# Design review: a nanobody against the toxin RelE

The target was the toxin RelE from Aliarcobacter, and the binder was a nanobody; residues in both are numbered sequentially along the chains shown.

Target sequence: MIVKATSQFFKKRDSLISKGIISLEEYEETRDRFKANPKDPKIRPHKIDCKKSQTIISISIVNKQERILVNMKDCDDTIAIFSWIGKHREYEKIIKDSRNCKSIFIDCEEAQKALEV

Starting nanobody sequence: QVQLVESGGGLVQAGGSLRLSCAASGRTQFSYAMGWFRQAPGKEREFVAAIDWFDGSTYYADSVKGRFTISRDNAKNTVYLQMNSLKPEDTAVYYCAAKVKFNNEFSSPELYSYWGQGTQVTVSS

Here is the predicted structure of the unmutated complex.
């Protein structure tokens, strides 16, 4: 499985780190656990119902409530794209309205252009 | 690679019950659904049931709904098929399969990349 991220994800991650909400070490452990096992219970993975054919997983930053939204794309191989990160209350707003999920949806062309995590 | 081993098949009278097991090993962390298929002599392999590894959602063919139950044990990497109220029409080789594609389709054999050897279920009148 290939794991990538969007430039917008990194911008939001760096903002959370600069504010002391999460640490780089916490992010890196979360990333490494996901890469080894997307089902790892320490990252509390959940499938998100965004209606239709959207394939999004939510994972938690280790020991934190902050969430990463991951696009799971089947583009010859499975490509997992970290597409959003934020506080739990902001995450709840996204999952309540299926139109908000659309803003994080990514296609295979965009997935191939995504950055190393 | 995922290896799948079915067990629990056998001969049973109509109205009886069997429980099939499918033990998964290898790179199972990247398998996102498990399914049961069956094939009777001279017939196409048909969908029976599937379970999503992530959220535990279950899916059934209409012909088995209400009689069969798929379940899983995450600690053992094992999926079960509890078959109740068995009919002669349920006689088939039952195959366990693993799906590595992450999508919301479960019933087509083409979606599944790894298959077990099969276990025979025979339901007598």
């Amino acid at each position: 499985m290939i794991v990538k991220a969007t430039s917008q994800f990194f911008k939001k991650r760096d903002s959370l780190i600069s504010k002391g909400i999460i640490s780089l070490e916490e992010y890196e452990e979360t990333r490494d656990r996901f890469k080894a096992n997307p089902k790892d219970p320490k990252i509390r993975p959940h499938k998100i119902d965004c209606k239709k054919s959207q394939t999004i997983i939510s994972i938690s930053i280790v020991n934190k409530q902050e969430r990463i939204l991951v696009n799971m794309k089947d583009c010859d191989d499975t490509i997992a794209i970290f597409s959003w990160i934020g506080k739990h209350r902001e995450y709840e707003k996204i999952i309540k309205d299926s139109r908000n999920c659309k803003s994080i949806f990514i296609d295979c062309e965009e997935a191939q252009k995504a950055l190393e995590v | 690679q995922v290896q799948l081993v079915e067990s629990g098949g056998g001969l049973v009278q109509a109205g009886g019950s069997l429980r099939l097991s499918c033990a998964a090993s290898g790179r199972t962390q990247f398998s996102y659904a498990m399914g049961w298929f069956r094939q009777a002599p001279g017939k196409e392999r048909e969908f029976v049931a599937a379970i999503d590894w992530f959220d535990g959602s279950t899916y059934y063919a209409d012909s088995v709904k209400g009689r069969f139950t798929i379940s899983r044990d995450n600690a053992k990497n094992t999926v079960y098929l509890q078959m109740n109220s068995l009919k002669p029409e349920d006689t088939a080789v039952y195959y366990c399969a693993a799906k590595v594609k992450f999508n919301n389709e479960f019933s087509s054999p083409e979606l599944y990349s790894y298959w077990g050897q099969g276990t025979q279920v025979t339901v007598s009148s």

The structures and binding effects described here were computed, not measured; however plausible they look, they are only predictions.

## 1. Thr28Arg

The first mutation replaced Thr28, in CDR1 of the nanobody, with arginine. In the starting design, which served as the first reference, the backbone of Thr28 made a hydrogen bond to the target's Lys39.

Thr28Arg was expected to be a far weaker binder, so the reference stayed as it was. The model did not settle on a reliable placement for Arg28, and its contacts are therefore unknown. A likely reason is charge: this part of the target is rich in lysine, including Lys35, Lys39 and Lys47, and would tend to repel another positive side chain.

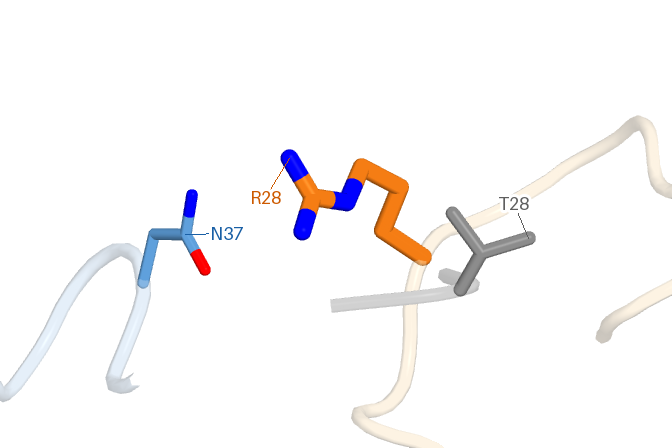
Close-up of Thr28Arg laid onto the earlier design's pose, with the old side chain in gray, the new one in orange and target residue Asn37 in blue. In every panel, a dashed line is a polar contact in that particular model; a bond that most other predictions lack is treated as absent in the text.

## 2. Gln29Ser

Next to Thr28 in CDR1, Gln29 lay against the target's Asn37. This trial shortened it to serine, a side chain that is still polar but much smaller.

The mutation was predicted to be damaging, and the reference was kept. No dependable position emerged for Ser29, so it cannot be said what, if anything, it touched. The simplest inference is one of size: serine is probably too short to cover Asn37 as glutamine did.

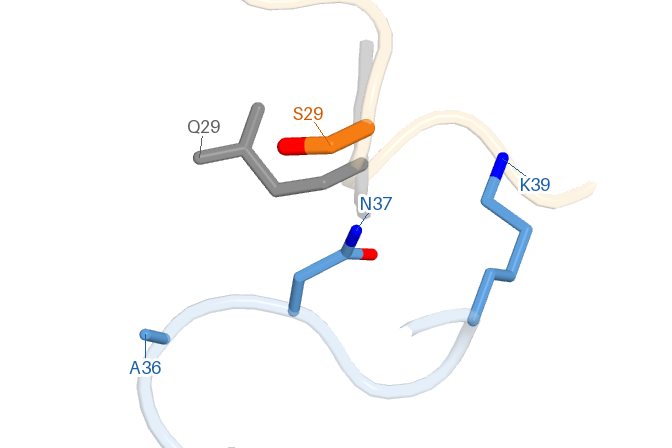
Close-up of Gln29Ser beside target residues Ala36, Asn37 and Lys39.

## 3. Gln29Phe, Phe30Ile and Asn103Ser

Three mutations were made together. In CDR1, Gln29, which covered the target's Asn37, became phenylalanine, and Phe30, which sat against Met1, Ala36 and Pro38, became isoleucine. In CDR3, Asn103, which had only a glancing contact with Lys47 and Thr55, became serine.

The combination was predicted to destabilize the complex, and the reference did not change. None of the three new side chains was placed with confidence. One plausible contributor is the loss of the aromatic ring at position 30, which had covered a largely nonpolar patch, but this trial cannot divide the blame among its mutations.

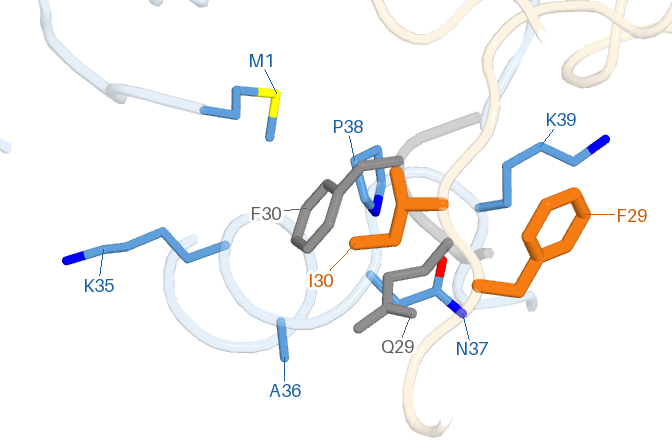
Close-up of Gln29Phe and Phe30Ile beside target residues Met1, Lys35, Ala36, Asn37, Pro38 and Lys39.

## 4. Phe102Trp

Phe102, in CDR3, was packed against the target's Thr55, Ile57 and Met72. The mutation exchanged it for tryptophan, a larger aromatic residue.

Phe102Trp was predicted to be advantageous and became the new reference. Trp102 lay against Pro38, Ile57, Met72 and Thr78, while its backbone formed hydrogen bonds to Thr55 and Asp74. Elsewhere, the nanobody's Tyr32 gained a hydrogen bond to Lys47 and packing against Lys47 and Thr55. The larger aromatic surface probably suited this mostly nonpolar part of the target better.

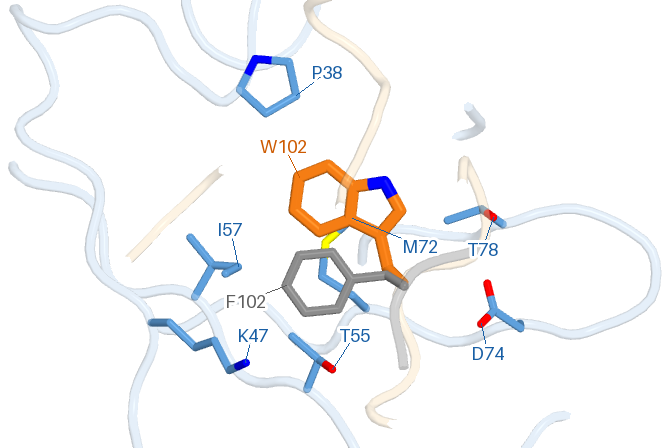
Close-up of Phe102Trp beside target residues Pro38, Lys47, Thr55, Ile57, Met72, Asp74 and Thr78.

## 5. Asp52Asn, Phe54Leu and Asn103Val

This trial changed two CDR2 residues and one in CDR3 of the Trp102 reference. Asp52, which formed a salt bridge with the target's Lys47, became asparagine. Phe54, resting against Lys39, Pro45, His46 and Ile57, became leucine. Asn103, which made two hydrogen bonds to Asp74, one of them through its backbone, became valine.

Together the mutations were predicted to be tolerated, with binding about equal to the reference, which was retained. Asn52 kept only a marginal contact with Lys47. Leu54 held on to Lys39, Pro45 and His46 and exchanged Ile57 for Lys47. Val103 kept the backbone bond to Asp74 and packed against Ser53. Tyr32 lost its contacts with Lys47 but gained a hydrogen bond to Thr55. Losing the charge pairing at position 52 may have been offset by the other changes, though their separate effects are unknown.

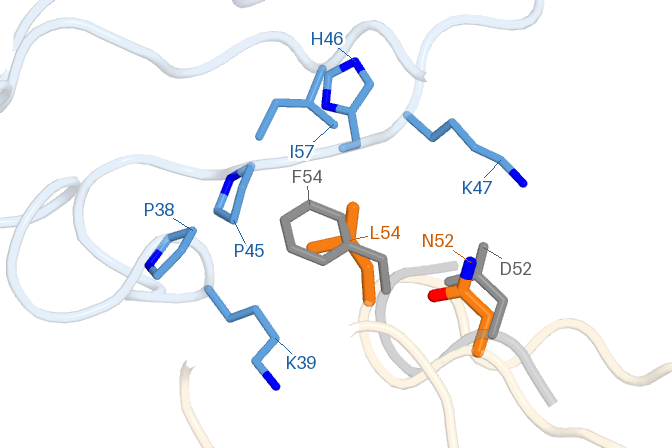
Close-up of Asp52Asn and Phe54Leu beside target residues Pro38, Lys39, Pro45, His46, Lys47 and Ile57.

## 6. Ser31Leu, Trp53Leu and Phe54Ile

The next three mutations all placed aliphatic side chains near the target's Lys39. Ser31, in CDR1, had a backbone hydrogen bond to Lys39. In CDR2, Trp53 was packed against Lys39, and Phe54 against Lys39, Pro45, His46 and Ile57.

The combination was expected to be a stronger binder and became the new reference, now carrying all three mutations alongside Trp102. Leu31 preserved the backbone bond, and Leu53 still covered Lys39. Ile54 kept Lys39 and His46 and picked up Lys47, but gave up Pro45 and Ile57. The backbone of Gln29 also gained a hydrogen bond to Lys39. Aliphatic side chains can pack well along the nonpolar stretch of a lysine, which may have helped, but the gain belongs to the set and not to any one member.

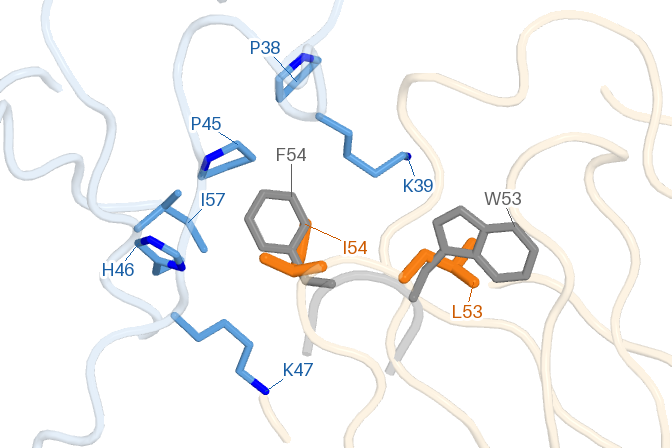
Close-up of Trp53Leu and Phe54Ile beside target residues Pro38, Lys39, Pro45, His46, Lys47 and Ile57.

## 7. Asn104Leu

Asn104, in CDR3, made a hydrogen bond to the target's Lys47. Its replacement by leucine removed the polar group responsible for that kind of contact.

The mutation was predicted to be neutral, and the reference was left in place. Leu104 packed against Ser53 instead. Asp55 gained a salt bridge with Lys47 and the backbone of Asn103 a hydrogen bond to Asp74, while Ile54 lost its contact with Lys47. These gains may have made up for the missing polar contact.

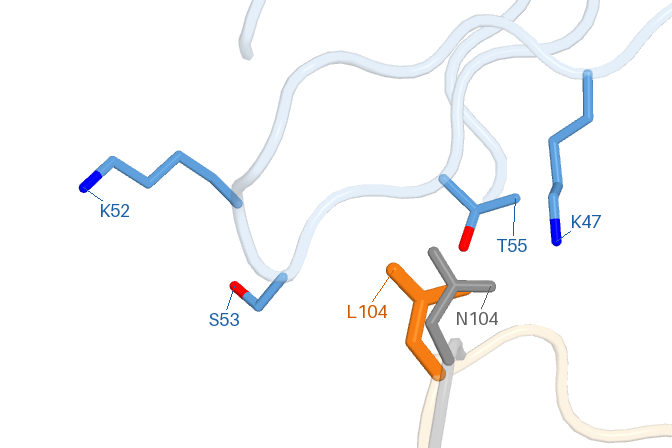
Close-up of Asn104Leu beside target residues Lys47, Lys52, Ser53 and Thr55.

## 8. Phe30Ile

Here Phe30Ile was tried alone. In the reference, Phe30 still rested against the target's Met1, Ala36 and Pro38.

The mutation was predicted to be severely damaging, and the reference stood. Ile30 lost all three contacts and kept only a slight one with Lys39. The smaller side chain, lacking an aromatic ring, probably could not fill the space that phenylalanine had occupied.

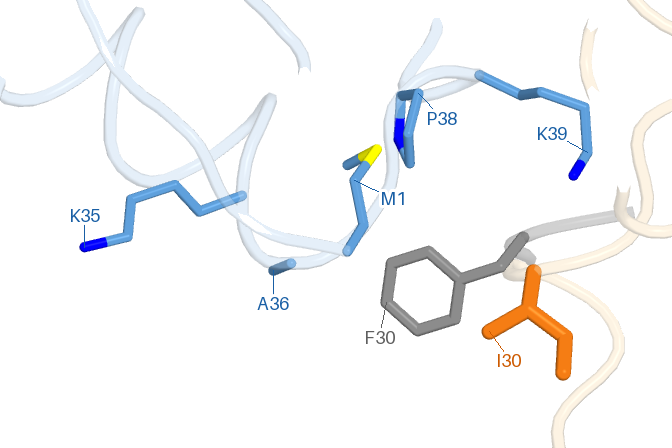
Close-up of Phe30Ile beside target residues Met1, Lys35, Ala36, Pro38 and Lys39.

## 9. Asp55Tyr

Asp55, in CDR2, lay against the target's Lys47. The mutation replaced this small acidic residue with a large, uncharged aromatic one.

Asp55Tyr was expected to be a far weaker binder and was not carried forward. Tyr55 no longer rested on Lys47 and had only a weak contact with His46. The likely cost was the loss of a negative charge beside a positively charged lysine.

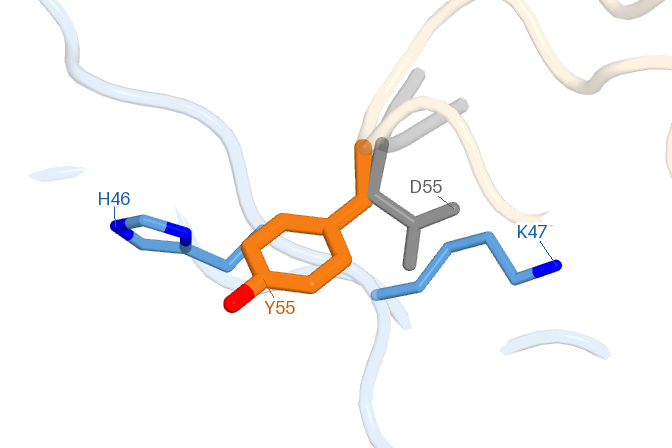
Close-up of Asp55Tyr beside target residues His46 and Lys47.

## 10. Ile54Tyr

Ile54, one of the residues introduced in CDR2, packed against the target's Lys39, His46 and Lys47. This trial put tyrosine in its place, restoring an aromatic ring and adding a hydroxyl group.

The mutation was predicted to destabilize the complex, so the reference kept Ile54. Yet Tyr54 made ample contact: it packed against Pro38, Lys39, Lys47 and Ile57, and its side chain formed a hydrogen bond to the backbone of Pro38. Around it, Leu53 lost its packing on Lys39 and Trp102 its packing on Pro38, while Trp102 gained Thr55. Asp55 exchanged packing against Lys47 for a salt bridge with it. The bulkier residue may have disturbed its neighbors, but the contacts alone do not settle the matter.

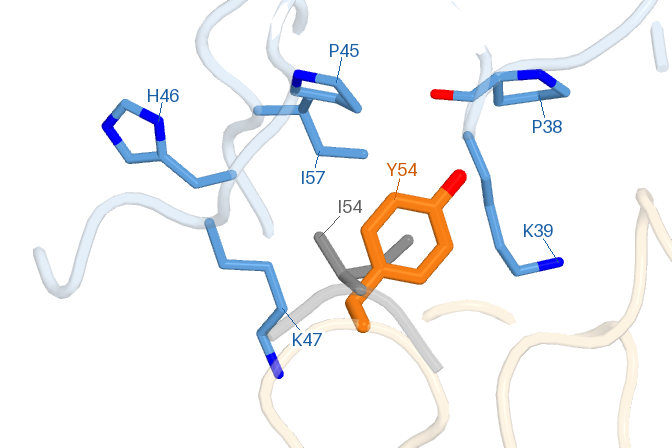
Close-up of Ile54Tyr beside target residues Pro38, Lys39, Pro45, His46, Lys47 and Ile57.

## 11. Phe30Leu

Position 30 was tested again, this time with leucine in place of the phenylalanine that covered the target's Met1, Ala36 and Pro38.

Phe30Leu was expected to be a weaker binder, and the reference was unchanged. Leu30 kept Pro38 but lost Met1 and Ala36. As with isoleucine, the probable explanation is a smaller nonpolar surface without the aromatic ring.

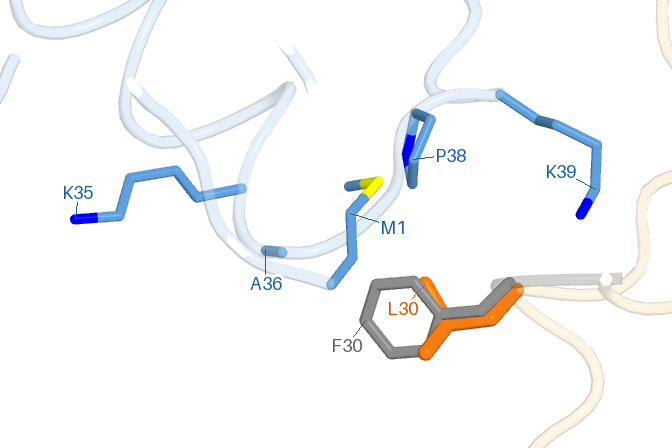
Close-up of Phe30Leu beside target residues Met1, Lys35, Ala36, Pro38 and Lys39.

## 12. Gln29Asp, Phe30Tyr and Trp102Asn

This trial combined two CDR1 mutations with one in CDR3. Gln29 packed against the target's Asn37 and made a backbone hydrogen bond to Lys39; it became aspartate. Phe30, against Met1, Ala36 and Pro38, became tyrosine. Trp102, which covered Pro38, Ile57 and Met72 and had a backbone hydrogen bond to Thr55, became asparagine.

The set was predicted to be strongly damaging, and the reference remained. None of the new residues had a trustworthy placement. Exchanging a large aromatic residue for small, polar asparagine at position 102 probably hurt, but the three effects cannot be separated here.

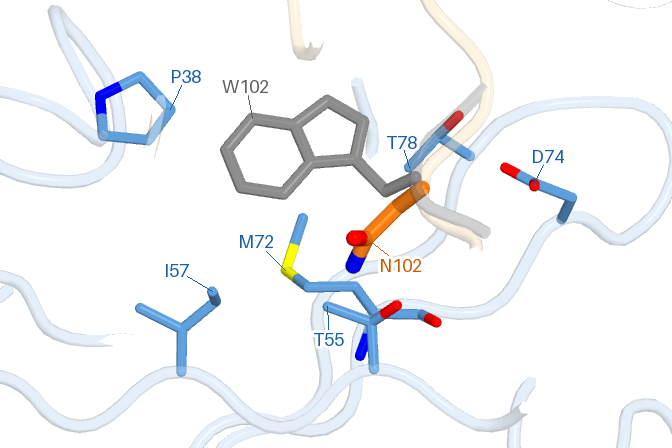
Close-up of Trp102Asn laid onto the earlier design's pose beside target residues Pro38, Thr55, Ile57, Met72, Asp74 and Thr78.

## 13. Trp102Phe

Trp102 was returned to phenylalanine, this time with the aliphatic CDR1 and CDR2 residues of the reference around it. The tryptophan packed against the target's Pro38, Ile57 and Met72, with a backbone hydrogen bond to Thr55.

The change was predicted to destabilize the complex greatly, and Trp102 was kept. Phe102 retained the backbone bond and the packing on Ile57 and Met72, and added Thr55, but lost Pro38. Ile54 also shifted its packing from Lys47 to Pro45. The smaller aromatic surface is a reasonable explanation, although the modest change in contacts does not account for so large an effect.

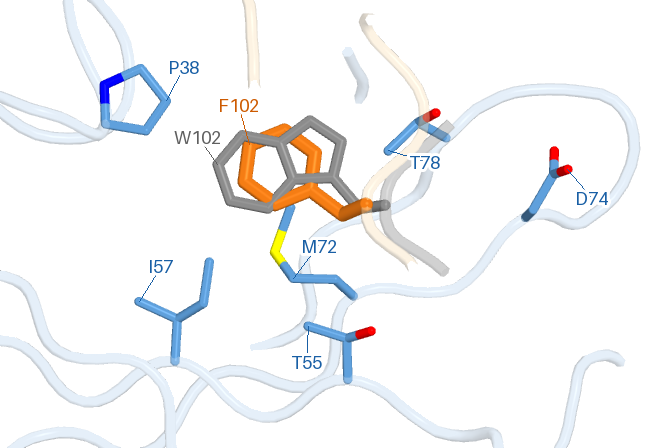
Close-up of Trp102Phe beside target residues Pro38, Thr55, Ile57, Met72, Asp74 and Thr78.

## 14. Trp102His

Histidine was then tried at position 102, replacing the same tryptophan and its packing on the target's Pro38, Ile57 and Met72.

Trp102His was expected to be a weaker binder, and the reference was retained. His102 still packed against Met72, and its backbone formed hydrogen bonds to Thr55 and Asp74, but the contacts with Pro38 and Ile57 were gone. A smaller, more polar ring is probably a poorer partner for these nonpolar residues.

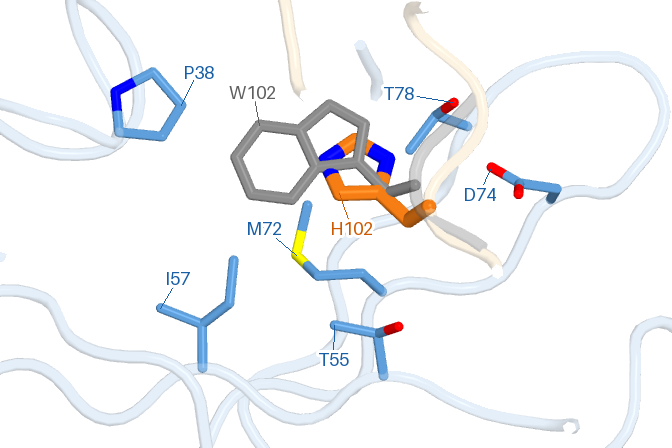
Close-up of Trp102His beside target residues Pro38, Thr55, Ile57, Met72, Asp74 and Thr78.

## 15. Leu53Tyr

Leu53, in CDR2, packed against the target's Lys39. The mutation introduced tyrosine, which is larger, aromatic and more polar.

It was predicted to be damaging, and the reference kept Leu53. Tyr53 had little remaining contact with Lys39. Asn104 gained packing against Ser53 and a backbone-to-backbone hydrogen bond with it, evidently without compensating. The weakened packing on Lys39 is the likeliest cause.

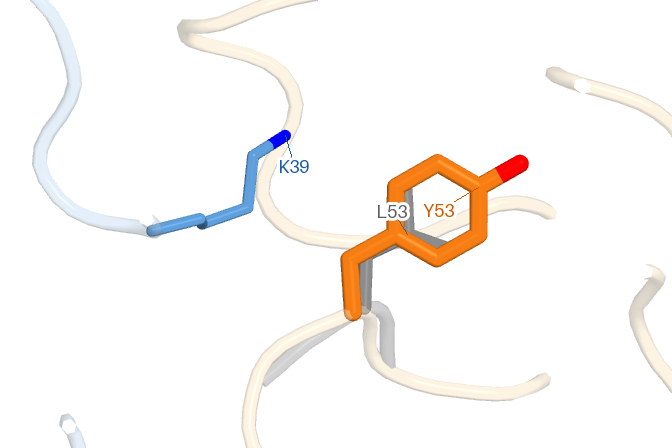
Close-up of Leu53Tyr beside target residue Lys39.

## 16. Leu111Asn

Leu111, near the end of CDR3, had no steady contact with the target. It was replaced by asparagine, similar in size but polar.

The mutation was predicted to be advantageous, and it was carried into the reference. Asn111 did not touch the target steadily either. Elsewhere, the side chain of Asp55 gained a hydrogen bond to the backbone of Lys47, and the backbone of Asn103 gained one to Asp74. An indirect effect is possible, but the contacts do not show how position 111 would cause it.

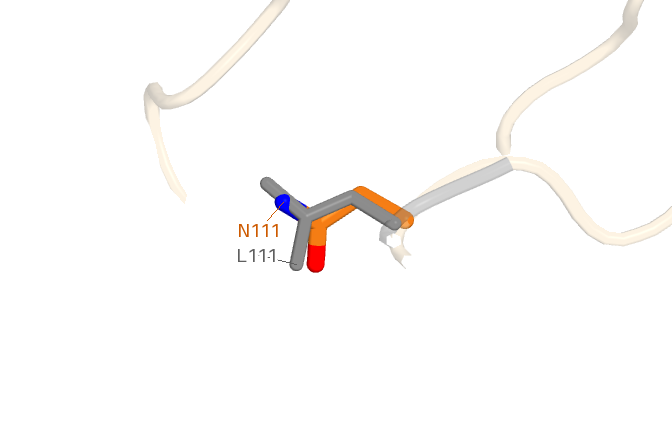
Close-up of Leu111Asn, with no target residue close enough to be drawn.

## The resulting design

The best design overall was the last reference, carrying Ser31Leu, Trp53Leu, Phe54Ile, Phe102Trp and Leu111Asn. It was expected to be a far stronger binder than the starting nanobody.

Final nanobody sequence: QVQLVESGGGLVQAGGSLRLSCAASGRTQFLYAMGWFRQAPGKEREFVAAIDLIDGSTYYADSVKGRFTISRDNAKNTVYLQMNSLKPEDTAVYYCAAKVKWNNEFSSPENYSYWGQGTQVTVSS

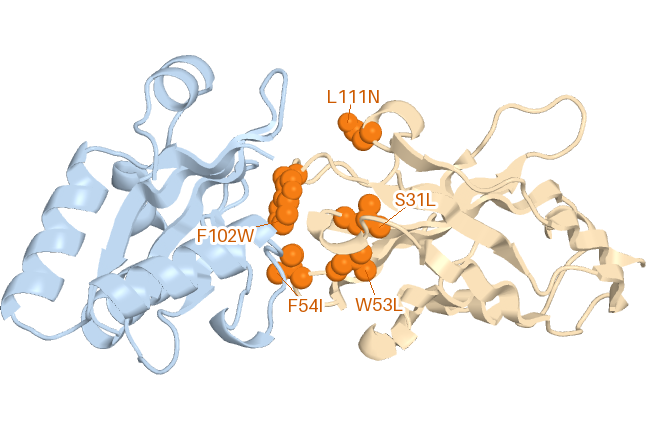
The whole final complex, with the target in pale blue, the binder in pale orange and the side chains that differ from the start as orange spheres.

## What this target wants from a binder

The predictions favor two aromatic anchors. Position 30 needs phenylalanine to cover Met1, Ala36 and Pro38; isoleucine and leucine alone were both predicted to be worse, while tyrosine was tested only in a combination. Position 102 needs tryptophan, which in the final model packed against Met72 and Thr78. Phenylalanine and histidine were predicted to be inferior there, and asparagine appeared only in a damaging set.

Around Lys47, the predictions favor acidic side chains. Asp55 should be kept, at least in preference to tyrosine. Asp52 formed a salt bridge in the final model, but its importance is less certain, since asparagine was tolerated alongside two other mutations. Beside Lys39, leucine at 53 and isoleucine at 54 are favored over tyrosine. Their advantage over the original aromatic residues, like that of Leu31, was seen only when all three came together.

At the edge of CDR1, Gln29 is favored over serine, and arginine at 28 is best avoided near so many lysines. Position 104 is more permissive, since asparagine and leucine were predicted to be about equal. Lys101, which packed against Asp74, was never varied, so its value is untested. Finally, Asn111 is favored over leucine without touching the target, a reminder that contacts alone do not explain every predicted gain.